Designing a minibinder against an Ornatilinea apprima metal-binding domain protein

An arginine on a loop marks this binding site, alongside tyrosines, a tryptophan and a group of histidines on helices. The target is the mycothiol-dependent maleylpyruvate isomerase metal-binding domain-containing protein of Ornatilinea apprima, and the binder is a 92-residue minibinder. All structures and binding outcomes here are computed, and none is measured.

Target sequence: MGNHRMTARSERFSQLEQSVTHLLEVMDSLPDPLLEVYPGWSAKDVLGHLVGWHESFARNTRDLSLGVQPKPLKGRLQDLNDQFAAESRVLDVPALAARLRAAQTLLGEHILNPRVEIIPYRVGSRSYSPEDHLEIVRQHILHHIGDIQKVVGRQARRAAQN

Starting binder: ESLLEEIFRSENLSSEERRELAIRALYLMYEESKKGGVSRESRRELLEEFIRYASSDDDPIEFEPDDVLIMRSFFSRSGDFSPSEARFLFAF

Folding the sequences together gives this model.
Amino acid sequence: MGNHRMTARSERFSQLEQSVTHLLEVMDSLPDPLLEVYPGWSAKDVLGHLVGWHESFARNTRDLSLGVQPKPLKGRLQDLNDQFAAESRVLDVPALAARLRAAQTLLGEHILNPRVEIIPYRVGSRSYSPEDHLEIVRQHILHHIGDIQKVVGRQARRAAQN
Amino acid sequence: ESLLEEIFRSENLSSEERRELAIRALYLMYEESKKGGVSRESRRELLEEFIRYASSDDDPIEFEPDDVLIMRSFFSRSGDFSPSEARFLFAF
């Protein structure tokens, strides 16, 4: 195993951790986490959606690290996303944040194990190297942060006019 | 170019064939955009067509996570996304 690959993996894990922290800071700063960000989805729904996928990422990584066959999520992507958002609606933001942090911690306990070479995403989808998987999840989080902040900015401007 | 028009207007391809061709077309446009060959107006027009094609009521297309990142990167230069466009582009 080359030091350059583990250095890159460690760096991408650190970058992902920074994006998780940033997302949770943004969520904590919202006046109303029920602010609609996408049609039918509040900022809290977005957080719940991300929690579900982060937990799946962490579980699959753990299983591979331990030599256990992972059991990736199965089903249509839209259905899974809607399910995660719906399931999160019975929780508050602190509870969702705690779950996201726990998933990030679990991921960190296993992601640097050299046995982890290809991580499944979802049944029937591509699998990715740890380095690519980390970057894909990071970019996904950053894009959602951007969308939340755009909506917050529009709301603030509208409130200032009134 | 003309390949993109054929893909989006074809009614005789299977859903999987459409997905594969649409993704190949996206990657070609992405590579061209790195060279500065694609205008903002062209990106906006393509985004609207791509969303209409991918949101078919009969057989909506599911994209892979890395394909979605390319779409977001490519289409970000078409202007700001509406909330519904953003939700479509982040289907994971």

That arginine is target R126. In the starting model, binder D66 and D67 form salt bridges with it, while binder E64 hydrogen-bonds to its backbone. Further along the binder, R72 and R87 pair with target D147 and D82 respectively, and the terminal F92 lies among target H49, L77, Y121, I136 and H140. Each mutant is made from and compared with the working design, the best so far.

What does E64K do to binding? It is predicted to impair binding severely. Binder E64 rests against target S125 and R126, whereas the mutant cannot be placed reliably. Losing an acid beside the target's arginine is a plausible cause, and lysine may add repulsion.

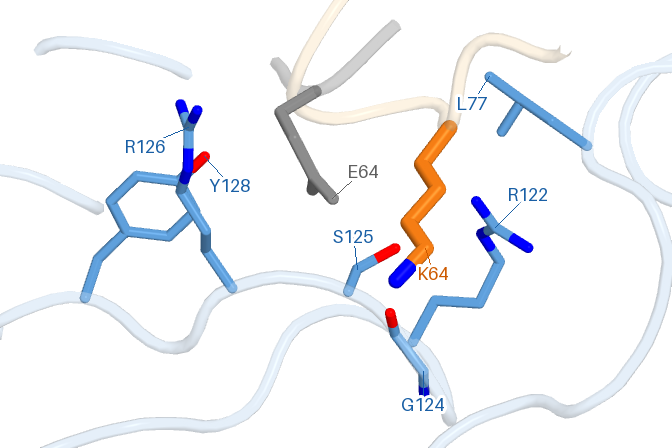
E64K is overlaid on the earlier pose near target S125 and R126, with the old side chain gray, the new one orange and target residues blue. Throughout, dashed lines are the polar contacts of just the one model drawn; only those that persist from model to model count as bonds in the text.

Would you expect E64Y to destabilise the complex? Yes, the predicted destabilisation is large. Again no dependable pose emerges. Tyrosine is uncharged, so repulsion cannot explain both results, and glutamate's charge or fit against the target's R126 loop probably matters in itself.

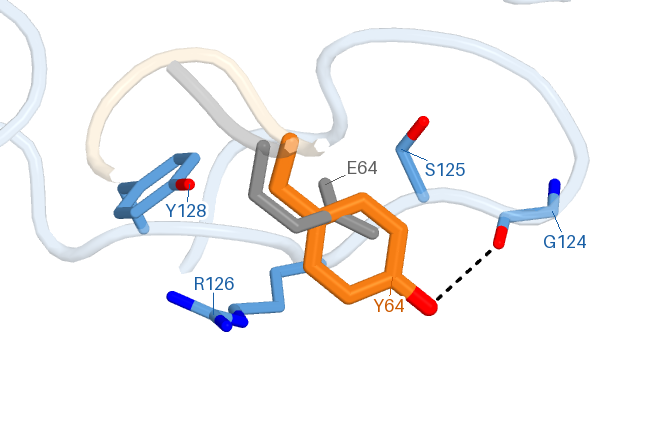
E64Y is shown with target G124, S125, R126 and Y128.

Do R72E and F92H together strengthen binding? No, predicted binding gets much weaker, and the binder's placement becomes uncertain. Binder R72 lies against target H143 and pairs with D147, which glutamate could repel. Histidine also makes the binder's last residue more polar beside target L77 and I136, so neither edit can be blamed alone.

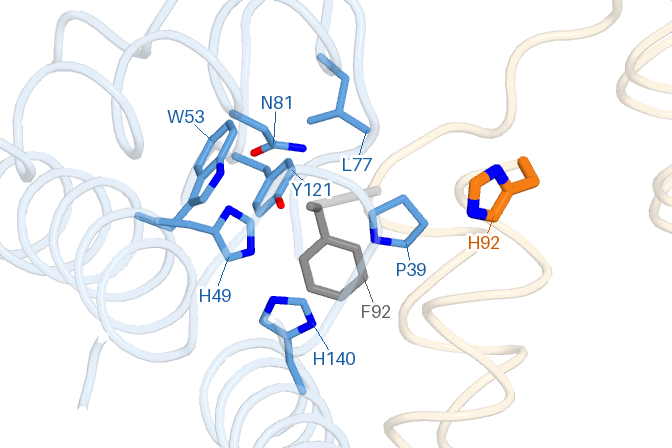
F92H is overlaid on the earlier pose among target H49, L77, Y121 and H140.

How does F92N affect binding? It leaves predicted binding about the same and is not kept. Asparagine only grazes target L77 and N81, giving up phenylalanine's packing and its backbone hydrogen bonds to target H49 and H140. Binder D66 gains packing against target R126. The terminal ring appears less necessary than its contacts suggest.

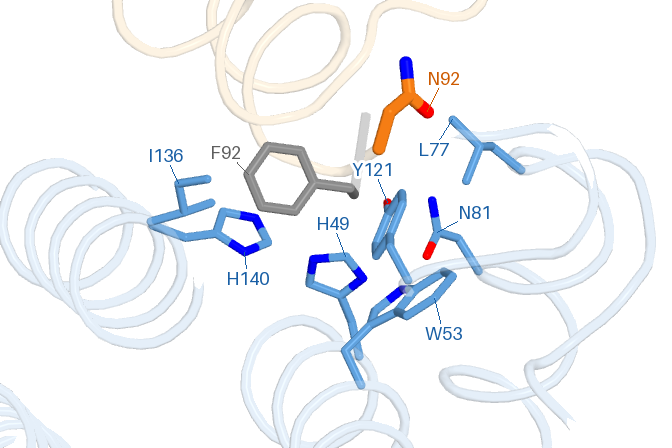
F92N is shown with target H49, L77, N81 and H140.

Would you expect E62W to destabilise the complex? Yes, the complex is predicted to be less stable, with no reliable pose. Binder E62 rests on target L77, hydrogen-bonds to its backbone and forms a salt bridge with target R122. Tryptophan cannot supply that charge and may be too bulky for this loop position.

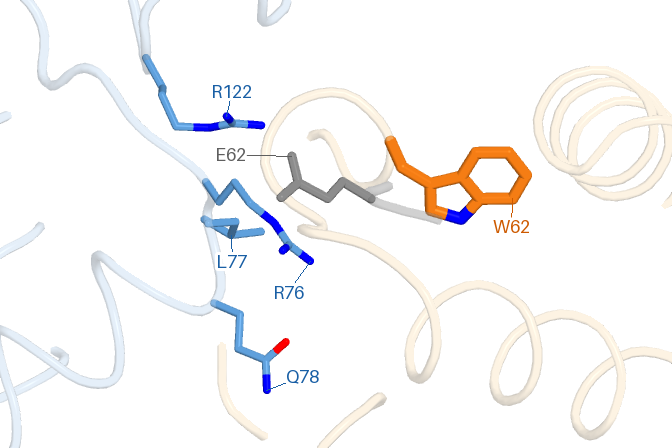
E62W is overlaid on the earlier pose near target L77 and R122.

Do A86L and R87L strengthen binding? No, computed binding is far weaker, and no trustworthy pose results. Both original residues touch target Y38, and binder R87 also lies against target W41, bonds to the P39 backbone and pairs with D82. The leucines might crowd Y38, sacrifice useful polar contacts, or both.

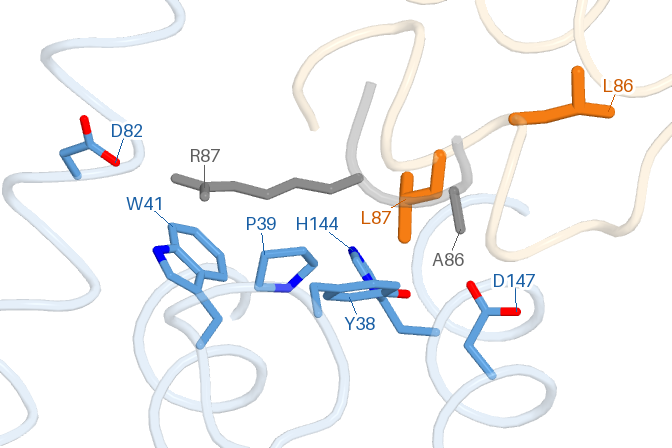
A86L and R87L are shown with target Y38, P39, W41 and D82.

What do R72N and F92H do to binding? They are predicted to impair it, leaving the pose unresolved. Asparagine cannot replace arginine's salt bridge to target D147. The setback is milder than with R72E and the same F92H, which suggests that a neutral residue suits this spot better than an acid. The share due to F92H is unknown.

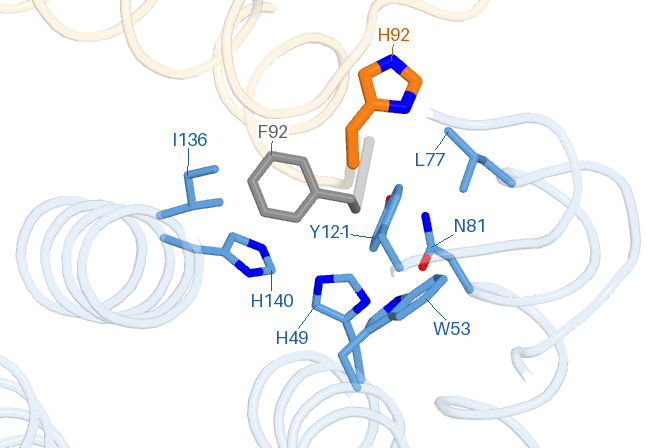
F92H is shown with target H49, Y121, I136 and H140.

Would you expect D67E to destabilise the complex? No, the complex is predicted to be stabilised, and this mutant becomes the working design. Either acid forms a salt bridge with target R126, and binder R87 loses its hydrogen bond to the target P39 backbone, so the contacts do not explain the gain. Glutamate's longer reach and greater preference for helices may help at this helical position.

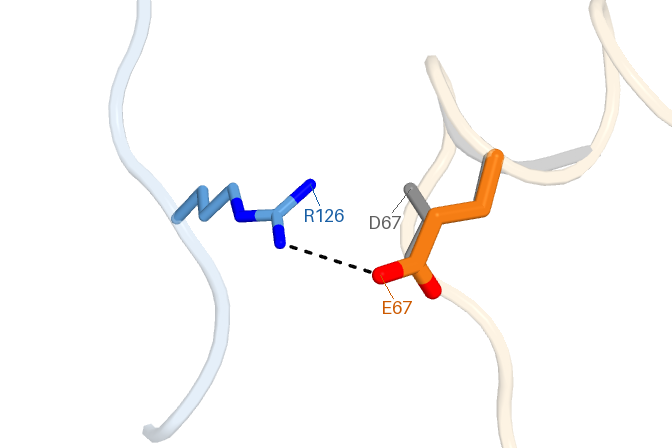
D67E is shown beside target R126.

Does E64M strengthen binding? No, modelled binding gets weaker. Methionine still lies against target S125 and R126 but cannot keep the hydrogen bond to the R126 backbone. Elsewhere, binder R87 gains packing against target P39, while binder P83 and A91 lose their contacts with target Y38 and N81 respectively. Together with E64K and E64Y, this suggests that position 64 needs its carboxylate.

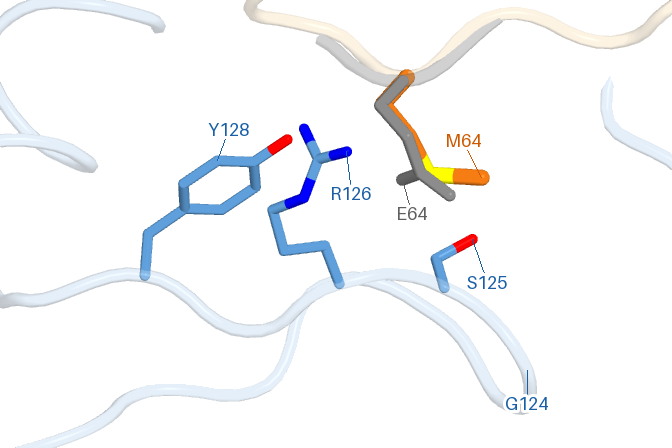
E64M is shown with target S125, R126 and Y128.

What do R72H and F92T do to binding? They leave predicted binding essentially unchanged, and the working design stays as it is. Histidine keeps the packing against target H143 and trades the salt bridge for hydrogen bonds to H143 and D147. Threonine gives up phenylalanine's hold on target Y121 and H140. Binder L69 gains contact with target H143, but binder D80 parts from target K150, and binder P83 and R87 from target Y38. Gains and losses may cancel.

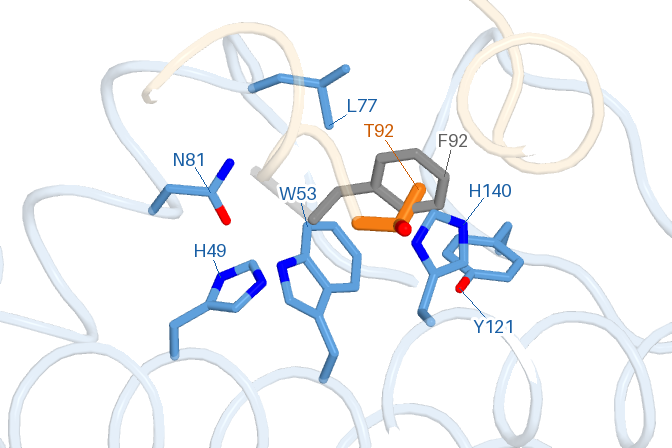
F92T is shown with target H49, L77, Y121 and H140.

Would you expect R87M and F92L to destabilise the complex? No, predicted stability stays about the same, and neither edit is carried forward. Methionine preserves the packing against target Y38 and W41 without the salt bridge to D82. Leucine exchanges contacts with target Y121 and H140 for packing against L77 and a backbone hydrogen bond to H49. A long side chain may matter more than charge at binder position 87, though F92L could mask a loss.

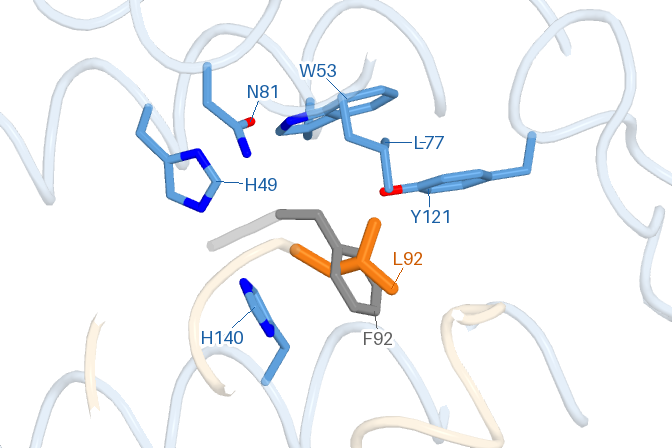
F92L is shown with target H49, L77, Y121 and H140.

Does F90A strengthen binding? Yes, it is predicted to, and it joins D67E in the working design. Phenylalanine leans on target H144, whereas alanine hydrogen-bonds to that histidine through its own backbone. Binder R87 regains its bond to the target P39 backbone, although binder P83 and A91 lose contacts with target Y38 and N81. Removing the ring may let this helix settle more comfortably.

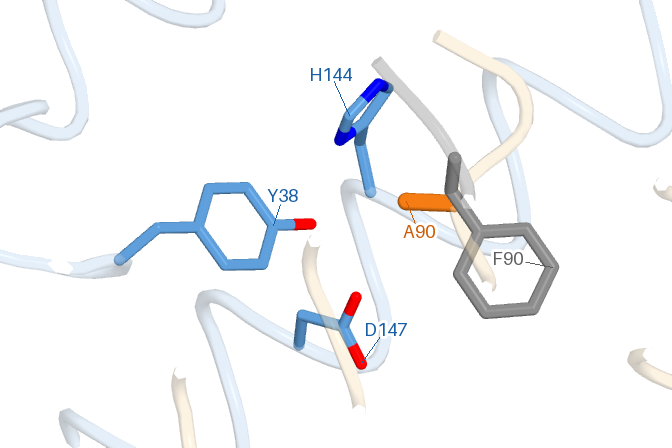
F90A is shown with target Y38, H144 and D147.

How does P83I affect binding? It impairs predicted binding. Proline only brushes target V37, Y38 and P39, while isoleucine packs against Y38 and P39. The backbones of binder P65, A91 and F92 also gain hydrogen bonds to target H140, N81 and H49 respectively. These added contacts leave the decline unexplained; perhaps proline's rigidity helps position its helix.

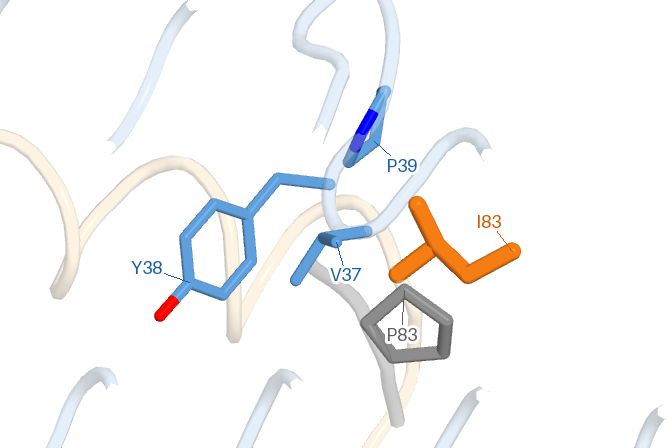
P83I is shown with target V37, Y38 and P39.

Would you expect A91Q and F92T to destabilise the complex? No, it is predicted to be more stable, and both edits enter the working design. Beforehand, binder A91 touches target H140, and binder F92 has shifted to lie against target Y38, W41, H49 and H144. Glutamine makes no lasting contact, and threonine only skims target H49 and N81. The contacts do not account for the gain, and neither edit is isolated. A polar tail may simply be easier to accommodate here.

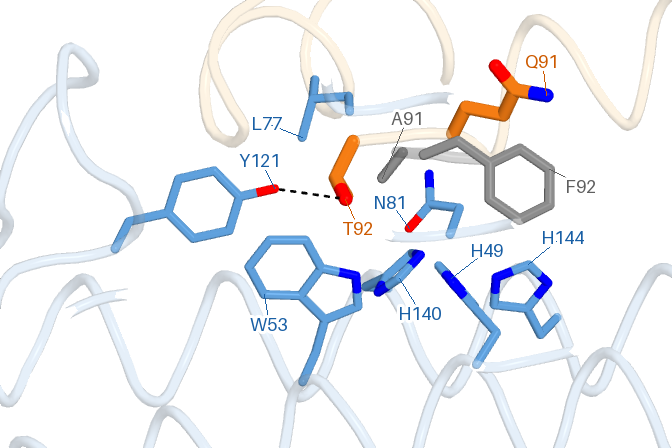
A91Q and F92T are shown with target H49, N81, H140 and H144.

Does R72H on its own strengthen binding? No, predicted binding gets much weaker. Histidine stays against target H143 but loses the salt bridge to D147, this time with no hydrogen bonds in exchange. The earlier mutant that tolerates R72H has those bonds and lacks F90A and A91Q. A polar link to target D147 therefore seems important, and histidine may provide it only in some backgrounds.

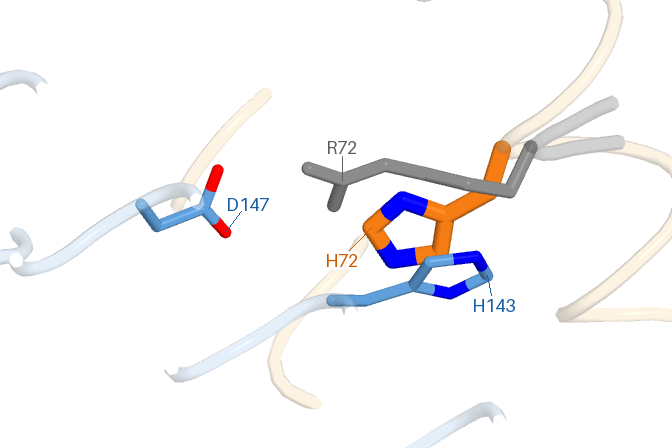
R72H is shown with target H143 and D147.

What do S73T and A86R do to binding? They are predicted to impair it greatly and are not kept. Binder position 73 has no persistent target contact either way. The new arginine retains alanine's contact with target Y38 and pairs with D147, but comes close to the positive target R154. Binder D66 also loses its backbone hydrogen bond to target Y128. Repulsion or crowding at position 86 is plausible, though S73T may contribute.

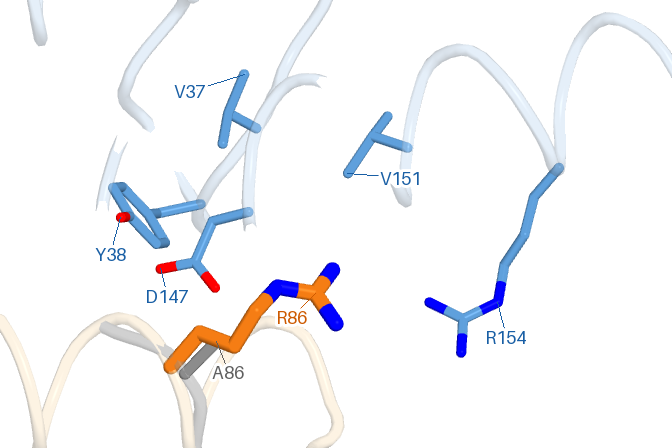
A86R is shown with target Y38, D147 and R154.

The best design overall carries D67E, F90A, A91Q and F92T. It is predicted to bind far better than the starting binder, with a confidently modelled interface.

Final binder: ESLLEEIFRSENLSSEERRELAIRALYLMYEESKKGGVSRESRRELLEEFIRYASSDDDPIEFEPDEVLIMRSFFSRSGDFSPSEARFLAQT

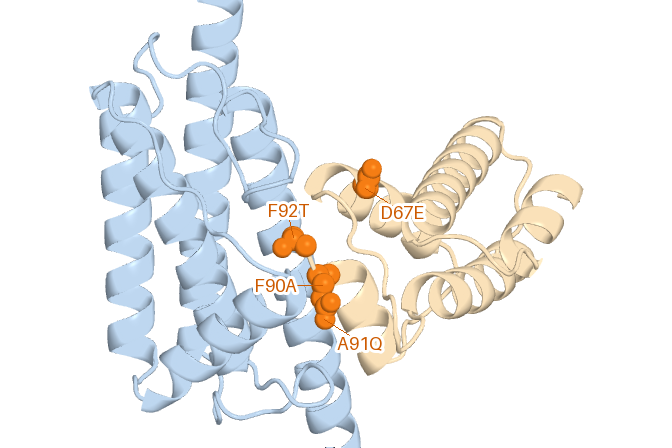
The final complex is shown with the target pale blue, the binder pale orange and the side chains that differ from the start as orange spheres.

The predictions favor an acidic binder stretch facing the target's arginine-bearing loop: E62 for target L77 and R122, E64 for the R126 backbone, and D66 and E67 for the R126 side chain, with D66 also bonding to target Y128. Binder P65 adds nonpolar packing against target Y121 and Y128, as binder L69 does against target I136 and Q139. Arginine is the most dependable choice at binder position 72, facing target H143 and D147. Along target Y38, P39 and W41, the favored binder has proline at 83, a long side chain at 87 and probably a small one at 86, although the evidence for 86 and 87 comes from paired edits.

At the binder's end, the predictions favor alanine at 90 and a polar tail over large aromatic rings. They argue against removing the acids at 62 and 64, breaking the link from 72 to target D147, or choosing a residue merely because it adds contacts.